The target is a Rieske domain-containing protein from Alphaproteobacteria.

Target sequence: MSDAWKSYRGAPAEGAILCDAHDIGEGSLKSIKFGPADFPILIVRSAGTLAAYVNACPHQYLPLDHRGDNVLSADGTVLRCTNHSAGFRVQDGIGVEGLGLNCALDAIPIVVDDDGQIRVHGASAH

Starting nanobody (VHH), numbered sequentially: QVQLQESGGGLVQAGGSLKLSCTASGLTISDYNLGWFRQIARKKREFVASISRKKGRTNYLDSVKGRFIISRDDAKNTLYLQMNSLKPEDTAVYYCAAAKEMIYYGGYMFWDYWGQGTQVTVSS

Predicted starting complex, target first:
């Protein structure tokens, strides 16, 4: 696992509660501004799994949903930046379309606790 | 030494039922989140169902919802998958898995232990 998400200002500490997993249905996403720094997080549920990313397009560091909410592709496999033609694979954040090529989103490790809350997981490579 | 051992696979006609078992040794399943996965020929292993530790919350792949039922018997240290209304597309090797925590990174969930797999073949 990469620690790149920790390099952002205001990155959450291990164990920080992000949201209730039940708030994110299959084929849906949630945009979160965490803490006083408004740390930008995008959480997506697709194909029976969850993924959390720093919600910053690598080129301009604007949120993917900055200009609208049409971010997730119809088949749930690609996250598209609403500012320009960049697409990133939900499964690993790797750029696969347009200006996303040779770029990646920064993944945030998460855990779903016994109460269904999504928390930041602190182990980066274990 | 931890081991997960699947059983109950086999050949069944379309529309039939099978019940898979996964017996754990070297761990207490009540402390674990448990899941079933399957690998269909020439495809990546896919999630089928999970059951959380403690509260027993279940989650299912959409294509099996209403047909498959995950359950566990903590006294027998055994996880189950009841598979009803089986279809040829359910043909796969089925694996059980256990994880202390439901950790995700980039869409991958991390599982601590995996079984060896049991073949399910559904004929027309």

All structures and binding outcomes described here are computational predictions, not measurements.

As far as binding goes, G107L+F110L is predicted to be detrimental. In the binder's CDR3, L107 adds a side chain against target S46, T49, L50, A51, V90 and Q91, while L110 keeps phenylalanine's contact with target M1 and reaches A125. Backbone hydrogen bonds to target T49 and D92 disappear, possibly offsetting the added packing, but neither substitution can be singled out.

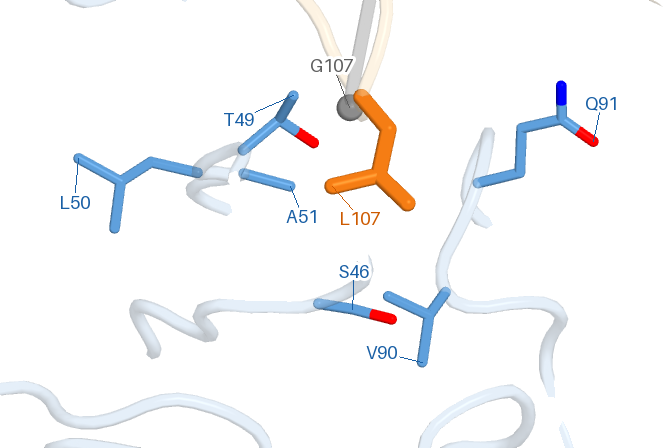
G107L with target S46, T49, L50, A51, V90 and Q91, the old side chain in gray, the new in orange and target residues in blue. The close-ups each come from a single predicted structure, whose polar contacts are dashed; the description keeps to bonds found in a majority of the models.

Mutant Y105E behaves as a compromised binder in the model. The CDR3 tyrosine covers target M1, S2, A107, I108 and P109 and hydrogen-bonds to the S2 backbone, whereas glutamate retains only M1. A charge probably suits this largely nonpolar patch poorly.

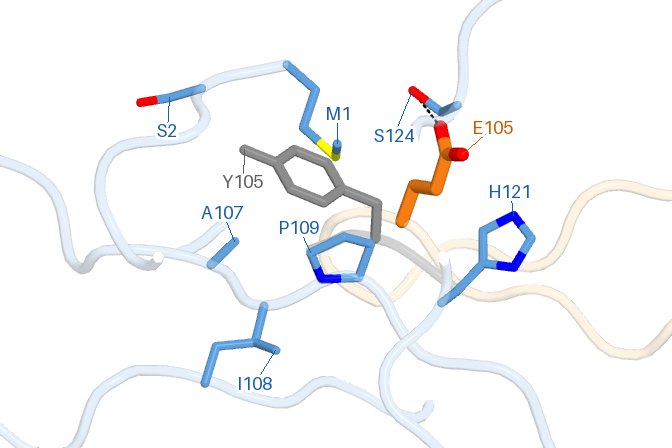
Y105E with target M1, S2, A107, I108 and P109.

The R57Y+Y105L mutant shows better predicted binding and becomes the incumbent. In CDR2, Y57 gives up arginine's hydrogen bond to the target D115 backbone but rests against both H22 and D115. L105 maintains nonpolar contact with target M1, A107 and P109, though it loses S2 and I108. The gain cannot be apportioned between them.

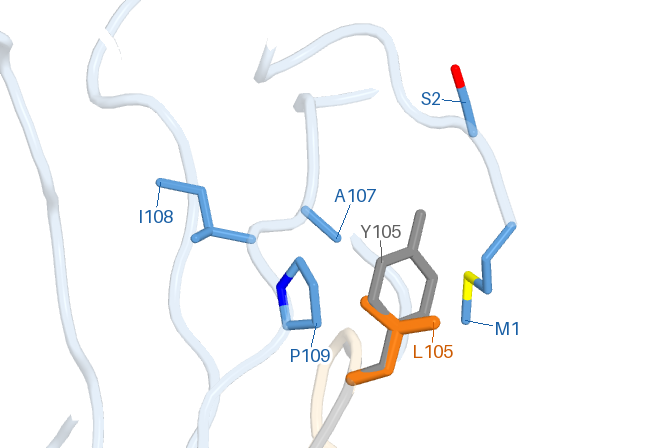
Y105L with target M1, S2, A107, I108 and P109.

N59D+Y104W leaves the nanobody a far weaker predicted binder, with no reliable placement on the target. In the incumbent, N59 of CDR2 only grazes target R45 and G48. Y104 of CDR3 nestles among target T49, L50, I110 and V112 and forms a backbone hydrogen bond with I110, a site where tryptophan may be too bulky.

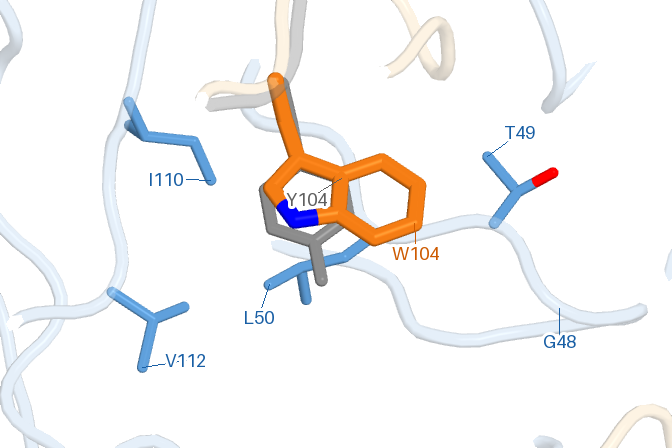
Y104W with target G48, T49, L50, I110 and V112.

For binding, N59D alone is computed to be detrimental. Aspartate turns a marginal contact into a salt bridge with target R45, so the contacts do not explain the decline. The complex still forms in the model, suggesting that Y104W contributes to the preceding collapse.

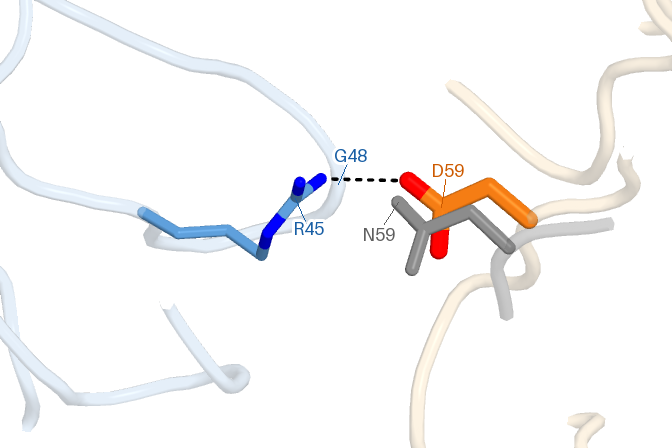
N59D with target R45 and G48.

Mutant R53A+I103V is modelled as a severely compromised binder. Alanine removes the CDR2 salt bridge to target D114 and makes no lasting contact, while V103 in CDR3 still meets target V111 and H121. The lost charge pair is the more visible cause, although the shorter valine may also matter.

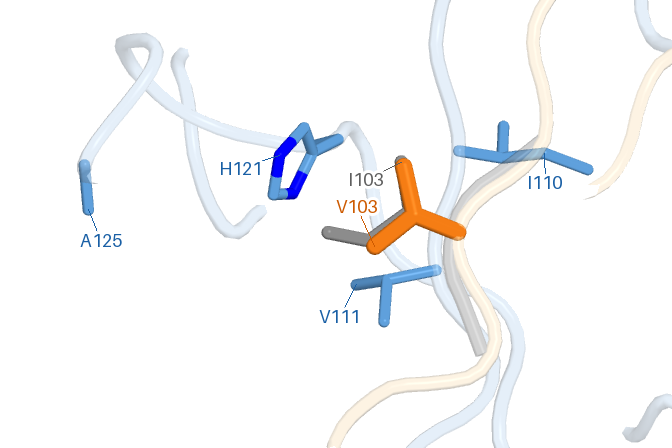
I103V with target I110, V111, H121 and A125.

The Y108K mutant shows better predicted binding and is carried forward. Both tyrosine and lysine at this CDR3 position merely brush target T49 and Q91, but the binder's neighboring M109 now leans on T49. The benefit may be indirect, arising from how the loop settles.

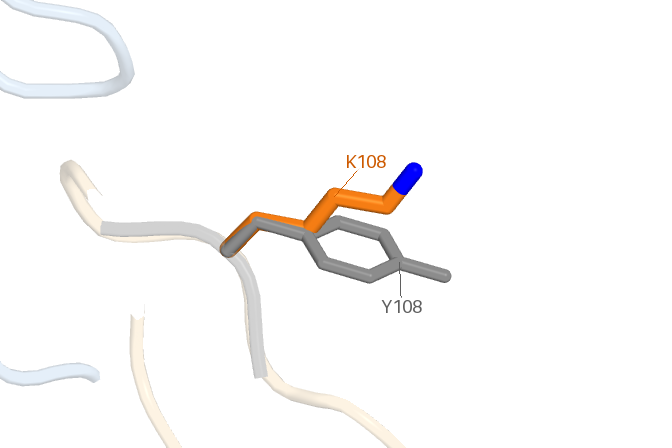
Y108K, with no target residue close enough to be drawn.

G107D makes the nanobody a much weaker binder in the prediction. Aspartate contacts target Q91 and bonds to its backbone, but glycine's hydrogen bond to target T49 is lost. A carboxylate is probably costly beside nonpolar target L50, A51 and V90 and acidic D92.

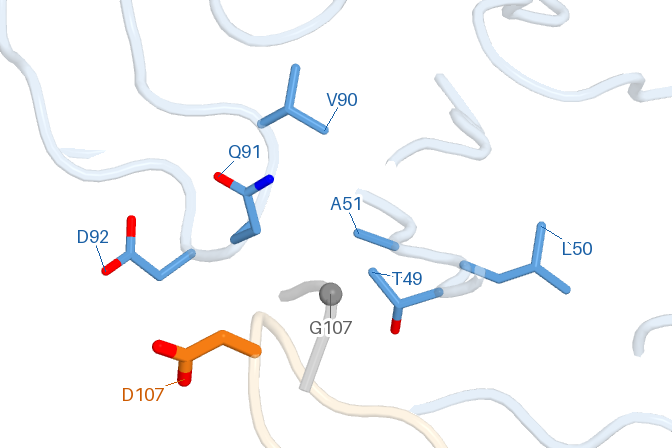
G107D with target T49, L50, A51, V90, Q91 and D92.

In terms of binding, L105Y+G107L+M109Q is predicted to be beneficial, and this mutant becomes the incumbent. The restored Y105 regains target M1 and the hydrogen bond to the S2 backbone, and Q109 in CDR3 adds a hydrogen bond to target T49. L107 fills the site lined by target S46, T49, L50, A51, V90 and Q91, with backbone hydrogen bonds to T49 and Q91. Unlike in the first mutant, leucine here preserves the T49 bond, so its value may depend on its neighbors.

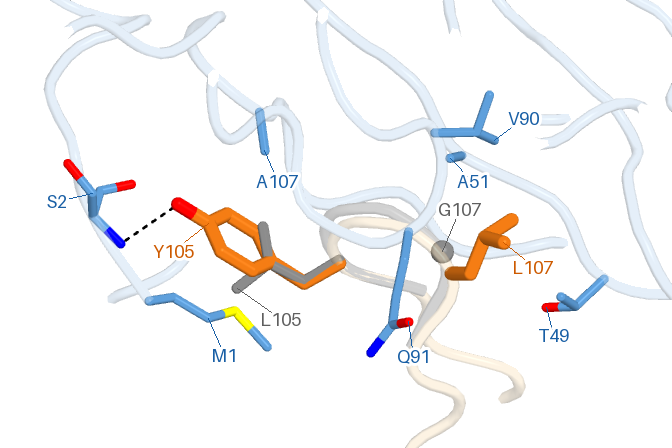
G107L and L105Y with target M1, S2, T49, A51, V90, Q91 and A107.

Mutant I103V+Q109V+F110Y behaves as a badly compromised binder in the model. V103 keeps its partners and, like Y110, touches target M1, but V109 cannot reproduce glutamine's hydrogen bond to target T49. Backbone bonds from binder M102 to target V112 and from binder L107 to target T49 also vanish, suggesting a broader loosening of CDR3.

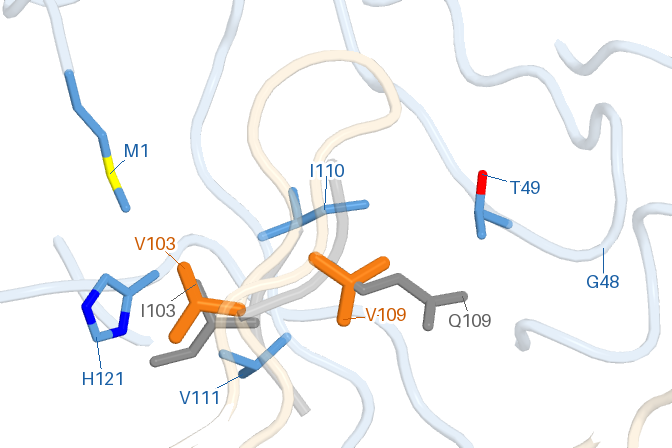
I103V and Q109V with target M1, G48, T49, I110, V111 and H121.

The I103V+L107G mutant shows poorer predicted binding. Valine retains target V111 and H121, whereas glycine vacates the leucine site and keeps only the backbone bond to target T49. Binder N59 and Q109 also lose hydrogen bonds to target G48 and T49, respectively. This is consistent with leucine bracing the region, though the change is not isolated.

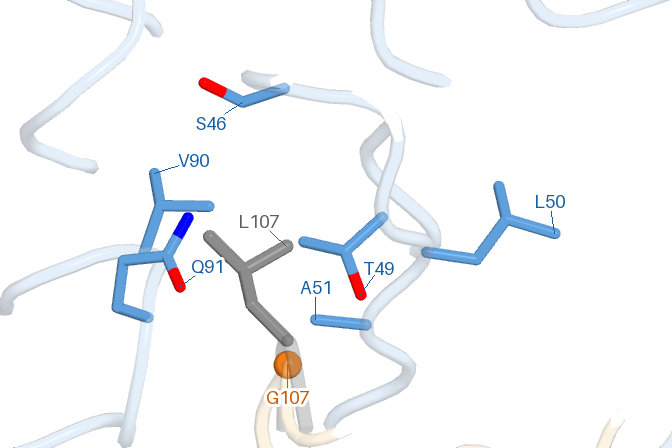
L107G with target S46, T49, L50, A51, V90 and Q91.

Y57F+Y104N+Y105S leaves a far weaker predicted binder that cannot be placed with confidence. F57 preserves the ring that lies against target H22 and D115, but small polar residues replace both CDR3 tyrosines. Stripping nonpolar cover from target L50, I110, V112 and P109 is the likelier cause.

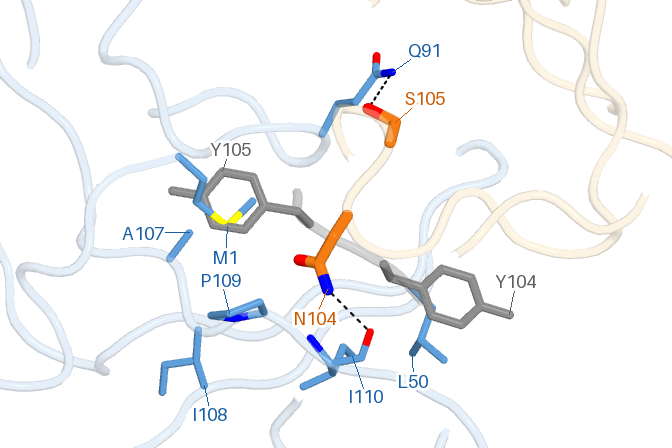
Y104N and Y105S with target M1, L50, A107, I108, P109 and I110.

As far as binding goes, K54I+Y104I is predicted to be strongly detrimental, and no dependable complex emerges. In CDR2, isoleucine removes a positive charge beside target D114. At binder position 104 it stays hydrophobic but may not reproduce the ring's fit against target L50 and I110. Either change could be responsible.

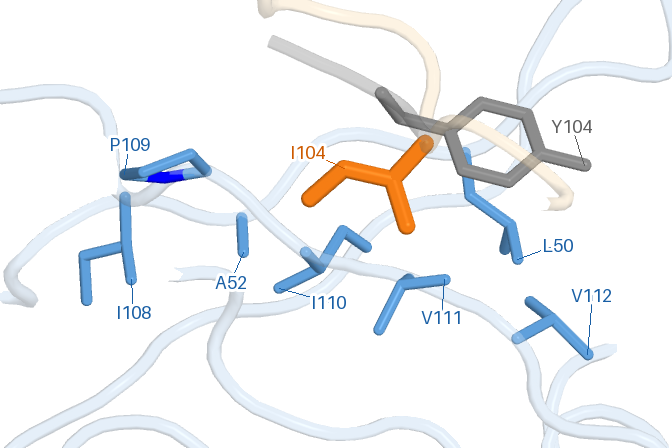
Y104I laid onto the incumbent's pose, with target L50, I110, V111 and V112.

Mutant E101R+L107G+F110Y is modelled as a greatly compromised binder. In CDR3, R101 converts a glancing contact into a hydrogen bond with target H121, while Y110 leaves target M1 for A125 and H126. G107 keeps the backbone bonds to target T49 and Q91 but loses leucine's packing. The forfeited nonpolar contacts may outweigh the polar gain.

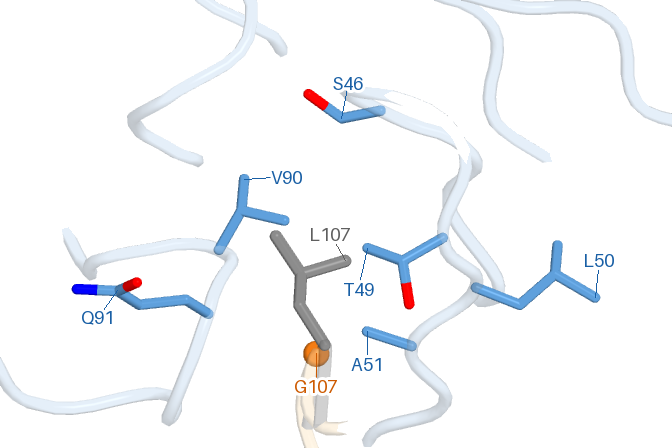
L107G with target S46, T49, L50, A51, V90 and Q91.

The G106T mutant shows much poorer predicted binding. This CDR3 glycine lies close to target L50, A51, Y53, Q91 and A107 with little direct contact. Threonine presses on target D92, binder Y105 loses its packing with target S2, and binder L107 switches a backbone bond from target Q91 to L50. A side chain here appears to distort the loop.

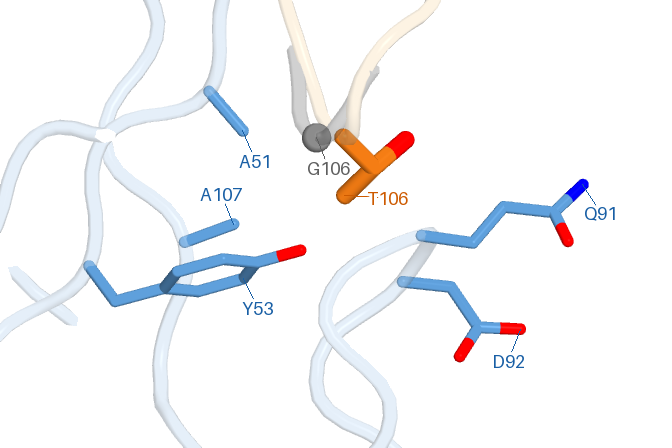
G106T with target A51, Y53, Q91, D92 and A107.

I103F yields a weaker predicted binder. Phenylalanine keeps target H121 and reaches M1 and P109 but abandons V111, while binder Y105 loses its packing with target S2. The ring probably fits less well than isoleucine, despite a new hydrogen bond from binder E101 to target H121.

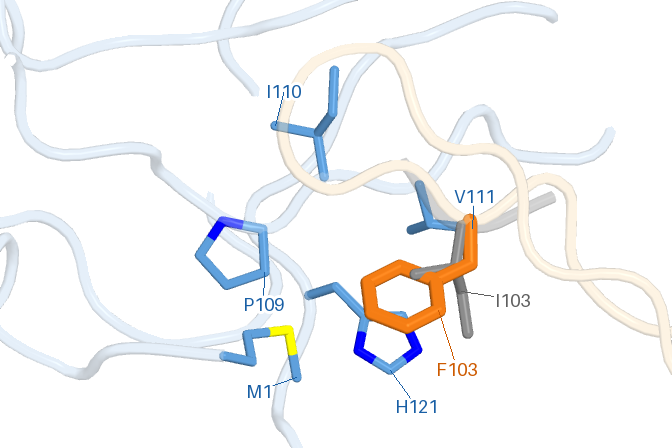
I103F with target M1, P109, V111 and H121.

For binding, M102Q+G106R is computed to be highly detrimental, leaving no trustworthy pose. In the incumbent, M102 of CDR3 pairs with target V112 through its backbone, which glutamine could in principle also do. Given the threonine result, a bulky arginine at binder position 106 is the likelier culprit.

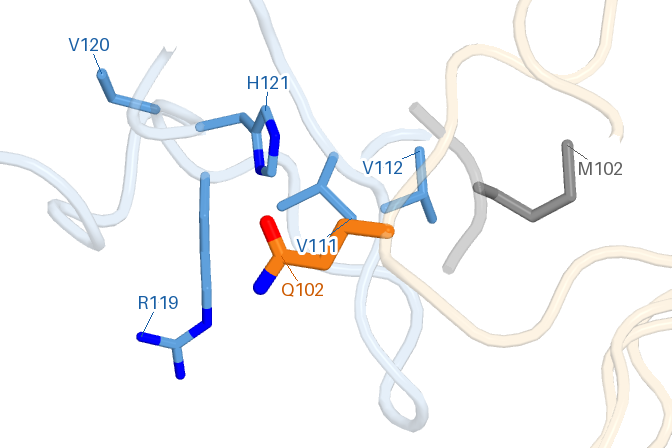
M102Q laid onto the incumbent's pose, with target V111, V112, R119, V120 and H121.

Mutant M102F behaves as a compromised binder in the model. Its backbone hydrogen bond to target V112 persists and the ring gains no partner, so the contacts leave the decline unexplained.

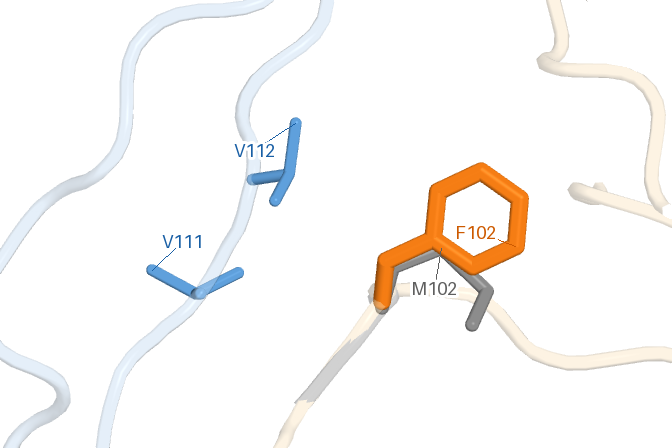
M102F with target V111 and V112.

The best design overall is the incumbent established by L105Y+G107L+M109Q. It differs from the start by R57Y+G107L+Y108K+M109Q and is predicted to bind far better, through a confidently modelled interface.

Final sequence: QVQLQESGGGLVQAGGSLKLSCTASGLTISDYNLGWFRQIARKKREFVASISRKKGYTNYLDSVKGRFIISRDDAKNTLYLQMNSLKPEDTAVYYCAAAKEMIYYGLKQFWDYWGQGTQVTVSS

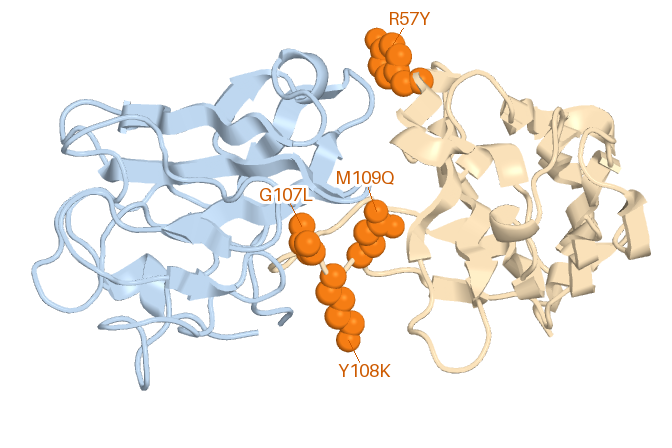
The final complex, with the target in pale blue, the binder in pale orange and side chains that differ from the start as orange spheres.

The predictions favor a CDR3 that combines backbone hydrogen bonds with closely fitted nonpolar side chains. Binder M102 and Y104 pair with the target backbone at V112 and I110, and I103 covers target V111 and H121. Position 104 appears to need tyrosine, since every mutant replacing it loses its pose, although none changes it alone. The models favor tyrosine or leucine at 105 against target A107 and P109, and glycine at 106. Leucine at 107 beside target L50, A51 and V90 is favored in the company of K108 and Q109, the latter hydrogen-bonding to target T49, with F110 retained against target M1.

In CDR2, the predictions favor keeping basic R53, K54 and K55 opposite target D114 and D115, with Y57 against target H22. They disfavor acidic residues at binder positions 59, 105 and 107, phenylalanine at 102 or 103, and added bulk at 106. Valine at 103 and tyrosine at 110 occur only in poorer mutants, though always alongside other substitutions.